# Fitting an antibody Fv to a bacterial SH3 domain-containing protein

A surface that mixes aromatic rings with acidic and basic side chains poses a chemical problem: a binder must cover the nonpolar parts without stranding charges that water would otherwise solvate. Here that surface belongs to an SH3 domain-containing protein from a candidate division Zixibacteria bacterium. Every structure and outcome below is computed, and nothing has been measured.

Target: MKKAKVAKSYKSAYPDPLILRSGQKLRTEEKESEWPGWTWCVDDDGRAGWVPSSYLQITENTARAITDYNANELTVDIGDELQLLEEESGWYWCENSNGERGWVPAECISDID

Starting Fv: VH: QVQLLESGAVLARPGTSVKISCKASGFTSILPDMHWVKQRPGQGLEWIGGNSPFLDDTMYDPKFQGRVTITADTSTSTVFMELSSLRSEDTAVYYCARELPLPFAYWGQGTLVTVSS VL: DIQMTQSPSSLSASVGDRVTITCKASQDIDDLVSWYQQKPEKAPKSLIYYADNLQDGVPSRFSGSGSGTDYTLTISSLQPEDFATYYCLQNYNDQYTFGGGTKVEIK

Co-folded model of the target and the binder:
């Protein structure tokens, strides 16, 4: 398990994150992004979020989630210590000192052990 | 080379507990959904439950609710299953299985648990 | 709870035979069906996922079909290595249910 420190603050863009169950059908949409390897998905209730394309089986403008997934992002401040649990397409799935988990852009992270 | 490696066979007495493990190695993703499956001698497959790291949750078949605890240690890529109040019908092989990159593409070798009467 | 009724429970067949195995769900499960092969004292091996998608490395003689409540695994020309027990699994709404299994034996 790797540890790191926050070198650049980040504020979560999605306070009501998309939550997916394995096999769940989604609609995909084109959405402008700096991050290749992520797909913008919308559930039947209109909740939307970024999902790693590798976690999806995509057919045209629909997809299935291959596994359970949480699109939550962490809000972090410079100097925060994080545990890095997963790396995906320029983001880390992290756990903070309070036990909260979410995505943080890799550009915000430094001093990876 | 990807692998799910389960802990060794266990001989236990009725009324006790057993905890078995499944270690994932060689995968590019370290936080997969992991499942446990029971098979009694000469019988079919039976889903017990699963661990969902992204949802920070566990799911159980109602038949096992209350006697089974599934936990995970992300630092070692290991999932555990603890079964309490053991009975003779708990004698079985217990498999782990993993989602990602494809649904249930990978299975452990199985752990034999024997409950002696 | 979602029930999966798999049939037949066993069958005898010869090399080269076409074999069909069915699973019927107690409700519509949105094609969330996978199929597994198990040989004695071995872990199950995945064959088909999402009703009709062939897993990597599985021979093309295996195929899946069906929708709604009725699903089928087909082996177009049975080979000696295909004598095994086969299981379906549904995973609709985070409920996981195996069918009872179908033992395919040499005639």
């Amino acid at each position: 398990m790797k540890k790191a420190k926050v070198a650049k603050s980040y504020k979560s863009a999605y306070p009501d994150p998309l939550i997916l169950r394995s096999g769940q059908k989604l609609r995909t949409e084109e959405k402008e992004s700096e991050w290749p390897g992520w797909t913008w998905c919308v559930d039947d209730d209109g909740r939307a979020g970024w999902v790693p394309s590798s976690y999806l089986q995509i057919t045209e403008n629909t997809a299935r989630a291959i596994t359970d997934y949480n699109a939550n992002e962490l809000t972090v401040d410079i100097g925060d210590e994080l545990q890095l649990l997963e790396e995906e397409s320029g983001w880390y799935w992290c756990e903070n000192s309070n036990g909260e988990r979410g995505w943080v852009p890799a550009e915000c992270i430094s001093d990876i052990d | 080379q990807v692998q799910l490696l389960e802990s060794g066979a266990v001989l236990a007495r009725p009324g006790t507990s057993v905890k078995i493990s499944c270690k994932a190695s060689g995968f590019t993703s370290i936080l997969p959904d992991m499942h446990w499956v029971k098979q009694r001698p000469g019988q079919g497959l039976e889903w017990i439950g699963g661990n969902s790291p992204f949802l920070d949750d566990t799911m159980y078949d109602p038949k096992f609710q209350g006697r089974v605890t599934i936990t995970a240690d992300t630092s070692t890529s290991t999932v555990f299953m603890e079964l309490s109040s053991l009975r003779s019908e708990d004698t079985a092989v217990y498999y782990c299985a993993r989602e990602l990159p494809l649904p249930f593409a990978y299975w452990g070798q199985g752990t034999l648990v024997t409950v002696s009467s | 709870d979602i029930q999966m009724t798999q049939s037949p429970s066993s069958l005898s067949a010869s090399v080269g035979d076409r074999v069909t195995i069915t699973c019927k769900a107690s409700q519509d499960i949105d094609d969330l069906v996978s199929w597994y092969q198990q040989k004695p004292e071995k872990a199950p091996k995945s064959l088909i996922y999402y009703a009709d998608n062939l897993q990597d490395g599985v021979p093309s003689r295996f195929s899946g079909s069906g929708s709604g409540t009725d699903y089928t695994l087909t082996i177009s020309s049975l080979q000696p290595e295909d004598f095994a027990t086969y299981y379906c699994l549904q995973n609709y709404n985070d409920q996981y249910t195996f069918g009872g299994g179908t033992k395919v034996e040499i005639k």

Numbering runs sequentially along each chain. Binder residues are marked VH or VL, and unmarked residues belong to the target. Each candidate is compared with its parent, the best design so far.

## The Glu86 edge and the aromatic contacts

The first change, VH S29A, removes a CDR-H1 hydroxyl that hydrogen-bonds to Glu86. It is predicted to boost binding, and the candidate becomes the parent. The alanine only grazes Glu86, so the contacts do not explain the gain.

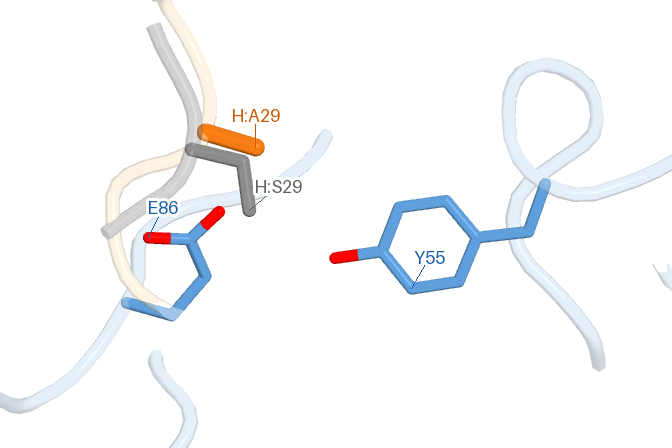
VH S29A beside Tyr55 and Glu86, with the old side chain gray, the new one orange and target residues blue. Only one of the repeated predictions is pictured each time, with dashes for its possible hydrogen bonds; a bond that most other predictions lack is treated as absent in the text.

VH F54W enlarges a CDR-H2 ring that rests against Tyr55, Tyr69, Trp93 and Trp103. Predicted binding is reduced. The indole keeps these partners and reaches Asp68, so extra contact alone is evidently not enough.

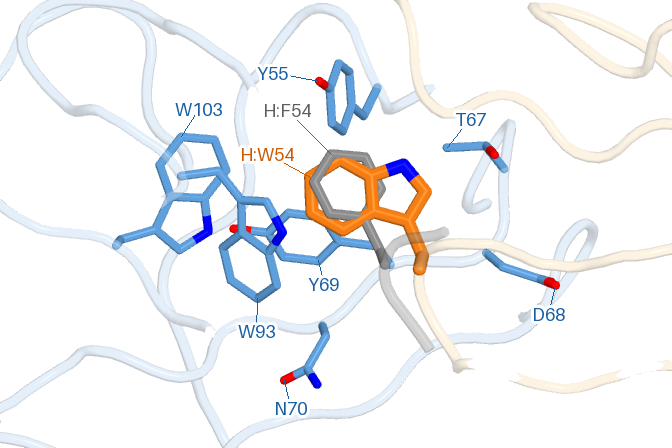
VH F54W with Tyr55, Asp68, Tyr69, Trp93 and Trp103.

In CDR-L2, VL Y50R replaces a tyrosine that lies against Gln57 and Arg64 and hydrogen-bonds to the Ala65 backbone. This is predicted to weaken binding greatly. The arginine hydrogen-bonds to Gln57 but loses the other partners, perhaps because Arg64 repels it.

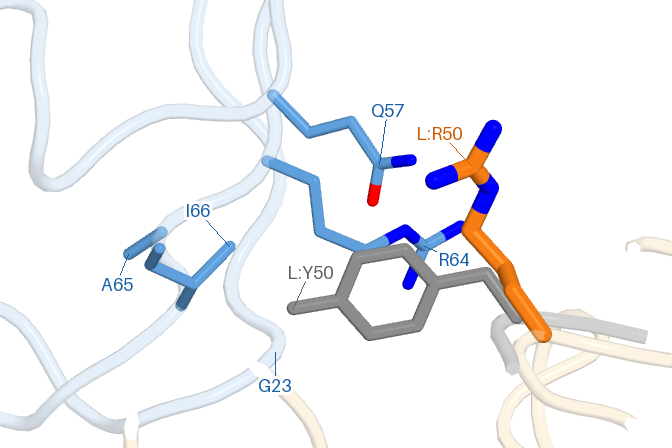
VL Y50R near Gln57, Arg64 and Ala65.

The next candidate combines VH A29S, I30T and E99D with VL D31E. In the parent, VH Ala29 grazes Glu86, the VH Ile30 backbone bonds to it, VH Glu99 bonds to Ser22, and VL Asp31 brushes Arg64. The combination underperforms in silico. VH Ser29 regains its hydrogen bond and the shorter VH Asp99 bonds to Thr67 instead of Ser22, while the other two contacts persist. No single change can be blamed.

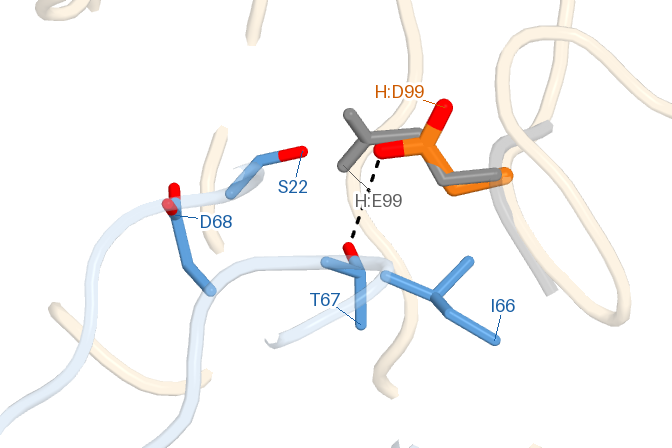
VH E99D near Ser22, Thr67 and Asp68.

## CDR-H2 and its neighbours

VH D56E lengthens an acid that scarcely reaches Arg101. Predicted binding is improved, and the change is carried forward. The glutamate lies along Arg101 and forms a salt bridge, suggesting that one more methylene brings the charges within range.

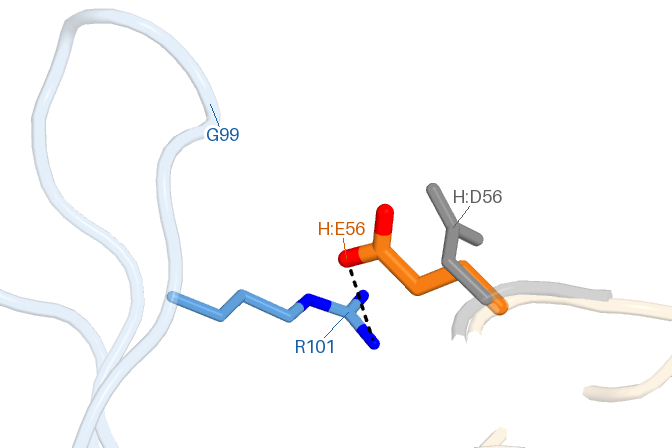
VH D56E near Gly99 and Arg101.

VH L55W and E99K are then combined with VL D31K and Y50Q. Beforehand, VH Leu55 contacts Ile19, Arg21 and Asp68, VH Glu99 bonds to Ser22 and Thr67, VL Asp31 brushes Arg64, and VL Tyr50 meets Gln57, Arg64 and Ala65. The set is predicted to diminish binding sharply. The pose shifts: VH Trp55 keeps the leucine's partners, but the Ser22 bond and several Glu86 contacts vanish, and VL Gln50 holds only Gln57. Added bulk and reversed charges may both contribute.

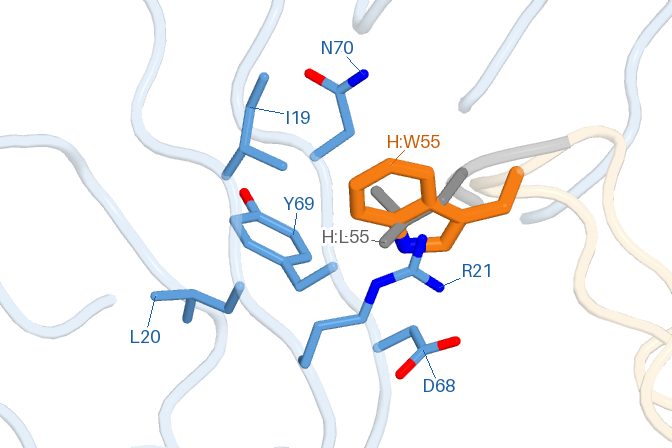
VH L55W with Ile19, Arg21 and Asp68.

Another candidate joins VH A29S, S52Y, F54W and D57E. In the parent, VH Ala29 grazes Tyr55 and Glu86, VH Ser52 hydrogen-bonds to Asp68, VH Phe54 sits among the aromatics, and VH Asp57 barely reaches Arg21. This candidate outperforms in silico and becomes the parent.

VH Trp54 adds Asn70 and Asp68 to its contacts and hydrogen-bonds to the Asp68 backbone, a bond absent from the earlier F54W candidate. VH Glu57 forms a salt bridge with Arg21, VH Ser29 bonds to Glu86 again, and VH Tyr52 only skims Arg21 and Asp68. The new neighbours may seat the indole better, but this candidate alone cannot apportion the credit.

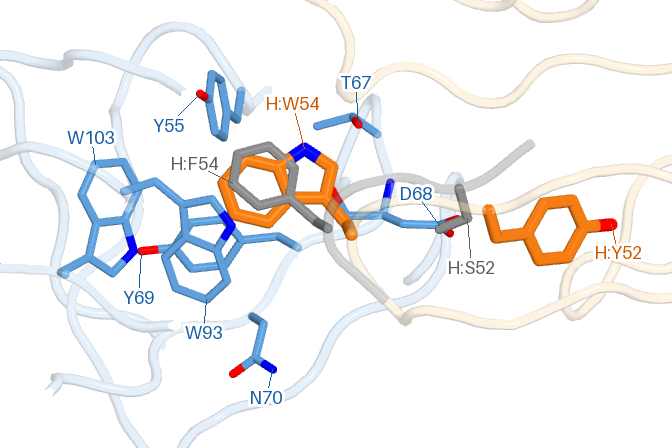
VH F54W and S52Y with Tyr55, Asp68, Tyr69, Asn70, Trp93 and Trp103.

## Around Thr67 and Asp68

VH L100W enlarges a CDR-H3 residue resting on Ile66 and Thr67. Predicted binding is essentially unchanged, so the parent stays. The indole also reaches Tyr55, but VL Tyr50 loses Gln57, and the two effects may cancel.

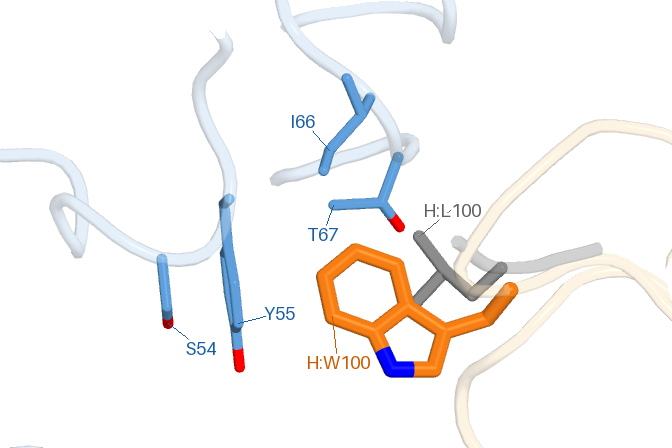
VH L100W with Tyr55, Ile66 and Thr67.

VH L55R puts a charge where leucine lies against Arg21 and Asp68. The change is predicted to weaken binding severely. The arginine touches Ile19 and pairs with Asp68, but the salt bridge from VH Glu57 to Arg21 disappears. A cation so near Arg21 plausibly disrupts more than it adds.

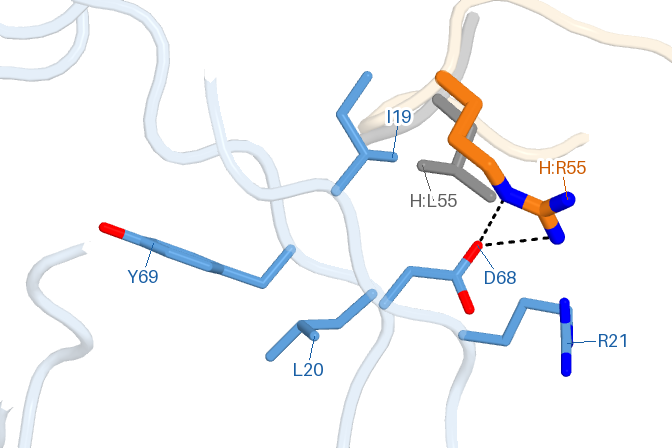
VH L55R with Ile19, Arg21 and Asp68.

VH D33Y and Y52N come together with VL L32F and N93R. In the parent, VH Asp33 sits near the like-charged Asp68, VH Tyr52 skims Arg21 and Asp68, VL Leu32 covers Gly23 and Arg64, and VL Asn93 brushes Arg21. Predicted binding is greatly reduced. Each new residue finds a partner: VH Tyr33 bonds to Glu86, VH Asn52 to Asp68 and the VL Arg93 backbone to Ser22, while VL Phe32 adds Ile66. Yet VH Trp54 and VH Glu99 lose their hydrogen bonds, suggesting a costly rearrangement.

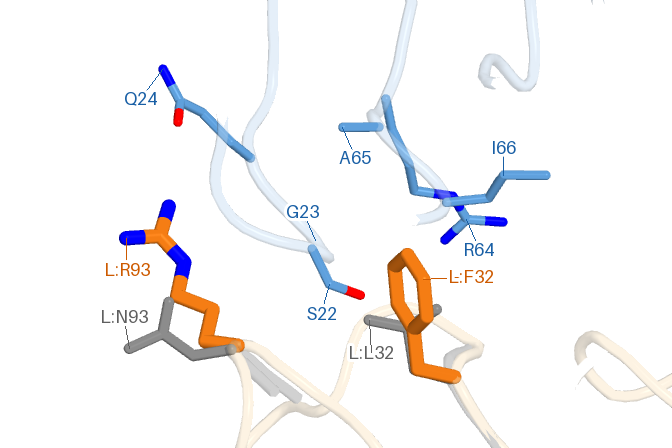
VL L32F and N93R near Ser22, Gly23, Arg64 and Ile66, with the old binder laid onto the new pose.

VH L55N swaps the leucine against Arg21 and Asp68 for an amide of similar size. The candidate underperforms badly in silico. No reliable pose emerges, so a need for nonpolar character here is only an inference.

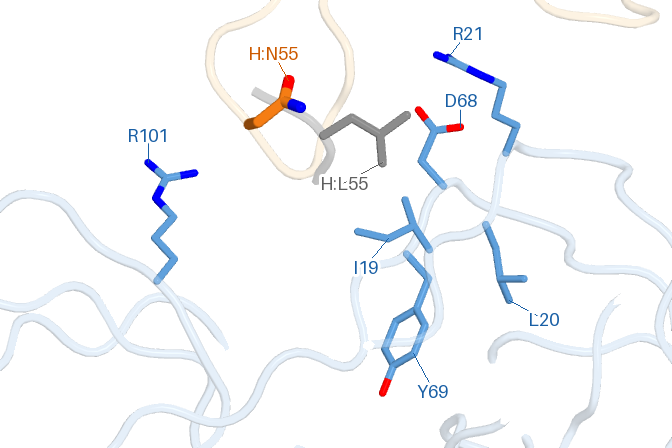
VH L55N near Arg21 and Asp68, with the variant laid onto the parent's pose.

VH Y52N, now alone, replaces the ring that skims Arg21 and Asp68. It is predicted to diminish binding steeply. The asparagine hydrogen-bonds to Asp68, but VH Leu55 loses that residue and VH Leu100 loses Ile66. The tyrosine may therefore help by supporting the loops around it.

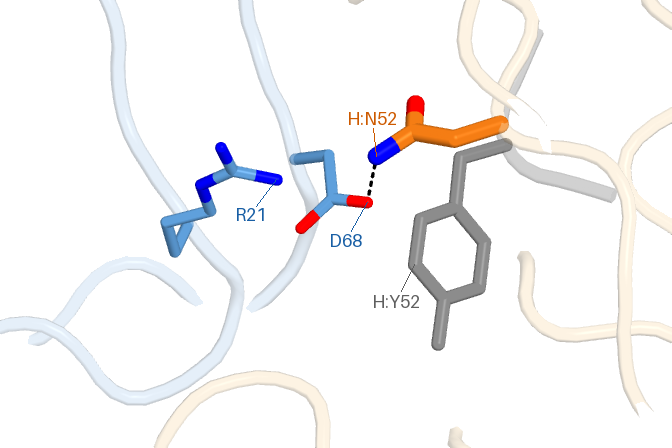
VH Y52N beside Arg21 and Asp68.

## The Arg21 and Arg101 flanks

In CDR-L3, VL D94W removes an acid that forms a salt bridge with Arg21 but lies close to Asp68. Predicted binding is much reduced. The indole contacts Leu20, Arg21 and Asp68, while VH Leu55 and VH Glu57 both lose Arg21. The ion pair seems worth the nearby repulsion, and the ring may also crowd its neighbours.

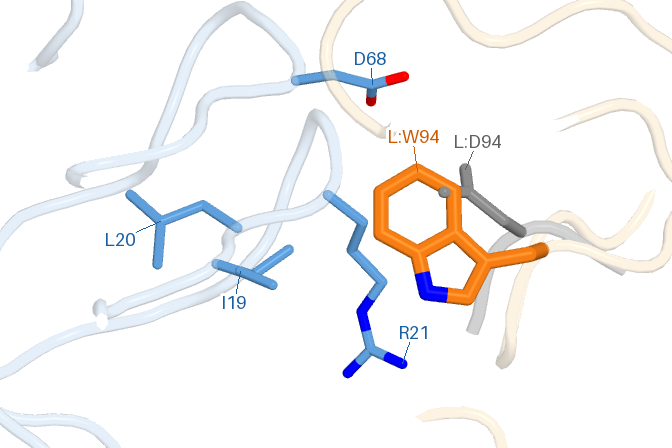
VL D94W with Leu20, Arg21 and Asp68, with the old binder laid onto the new pose.

VH E56V replaces the glutamate paired with Arg101. This is predicted to weaken binding drastically. Valine hardly reaches the arginine, and contacts with Ile66, Arg64 and Gln57 fall away elsewhere. Together with the earlier aspartate, it suggests that both charge and length matter.

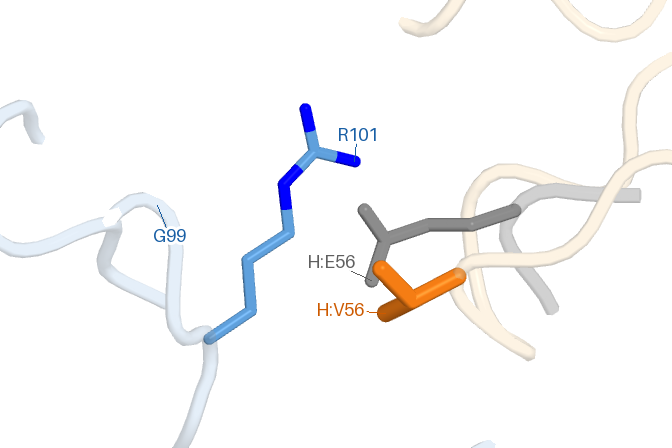
VH E56V near Gly99 and Arg101.

## The aromatic pocket and the central loops

One candidate combines VH W54F, L55F, E56G and E99S. The parent's residues respectively fill the aromatic pocket, contact Arg21 and Asp68, pair with Arg101 and bond to Ser22. The set underperforms by a wide margin in silico. VH Phe54 lacks the backbone hydrogen bond, VH Phe55 trades Arg21 for Ile19, and VH Ser99 has no lasting partner. The VH salt bridges to Arg101 and Arg21 also go, so the damage is probably shared.

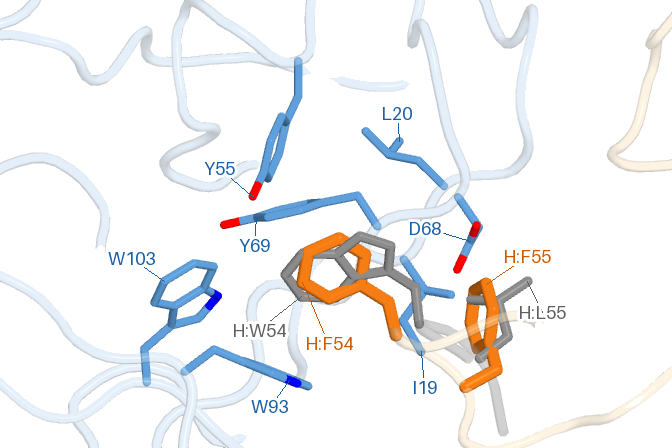
VH W54F and L55F with Ile19, Tyr55, Asp68, Tyr69, Trp93 and Trp103.

VH Y52H, E99K and L100V are tried with VL L32F. The old residues respectively skim Arg21 and Asp68, bond to Ser22, rest on Ile66 and Thr67, and cover Gly23 and Arg64. Predicted binding is sharply reduced. The complex cannot be modelled with confidence, which leaves the cause open.

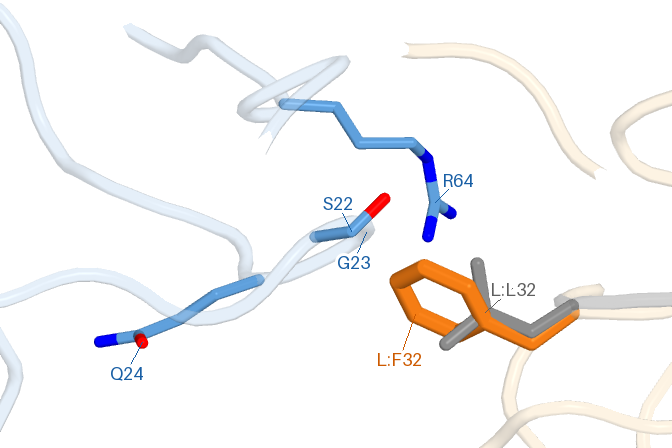
VL L32F near Gly23 and Arg64, with the variant laid onto the parent's pose.

VH W54F, by itself, shrinks the ring that occupies the aromatic pocket and bonds to the Asp68 backbone. It is predicted to diminish binding. Phenylalanine keeps the aromatic partners but loses Asp68 and Asn70. Tryptophan thus helps in this parent although it hurt earlier, probably because its NH now finds an acceptor.

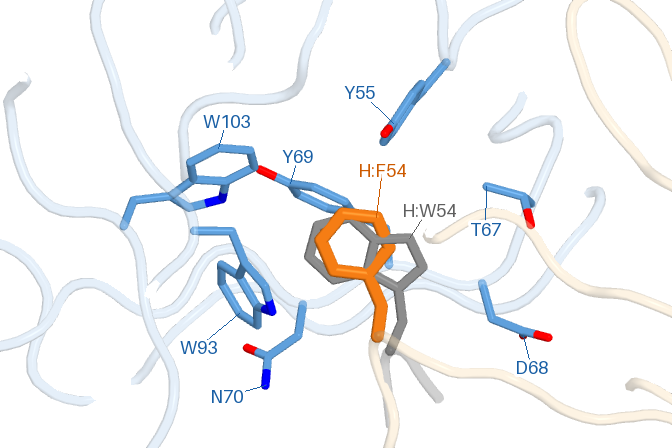
VH W54F with Tyr55, Asp68, Tyr69, Asn70, Trp93 and Trp103.

## What the target asks of a binder

The best design carries VH S52Y, F54W, D56E and D57E, with VH Ser29 restored. Its interface is modelled with confidence, and it is predicted to bind far better than the starting Fv.

Final Fv: VH: QVQLLESGAVLARPGTSVKISCKASGFTSILPDMHWVKQRPGQGLEWIGGNYPWLEETMYDPKFQGRVTITADTSTSTVFMELSSLRSEDTAVYYCARELPLPFAYWGQGTLVTVSS VL: DIQMTQSPSSLSASVGDRVTITCKASQDIDDLVSWYQQKPEKAPKSLIYYADNLQDGVPSRFSGSGSGTDYTLTISSLQPEDFATYYCLQNYNDQYTFGGGTKVEIK

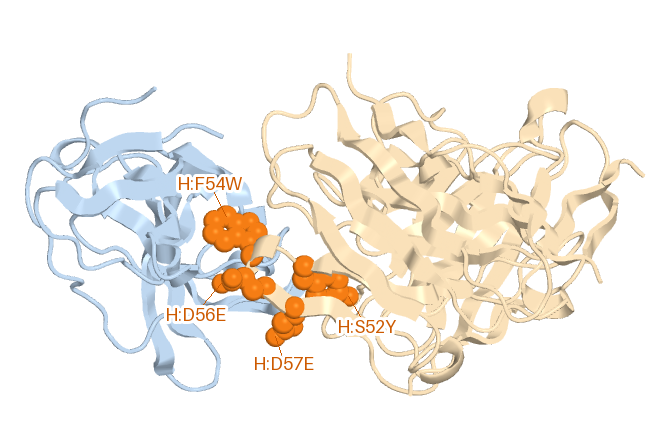
The final complex, with the target pale blue, the binder pale orange and side chains that differ from the start as orange spheres.

The predictions favor an aromatic at VH 54 against Tyr55, Tyr69, Trp93 and Trp103, preferably tryptophan when it can bond to the Asp68 backbone. Beside it, they favor tyrosine at VH 52 and leucine at VH 55. Acids meet the basic rim: glutamate at VH 56 for Arg101, and aspartate at VL 94 for Arg21. VH Glu57 also pairs with Arg21 and VL Asp30 with Lys25, though neither is tested alone.

VL Tyr50 suits the patch at Gln57 and Arg64, while VH 100 accepts leucine or tryptophan over Ile66 and Thr67. VH Glu99 bonds to Ser22, and every set replacing it fares worse, although other changes share the blame.

The predictions disfavor arginine at VL 50, arginine or asparagine at VH 55, and uncharged replacements for the acids at VH 56 and VL 94. They also warn against gaining a bond to the Asp68 side chain at the expense of the surrounding contacts.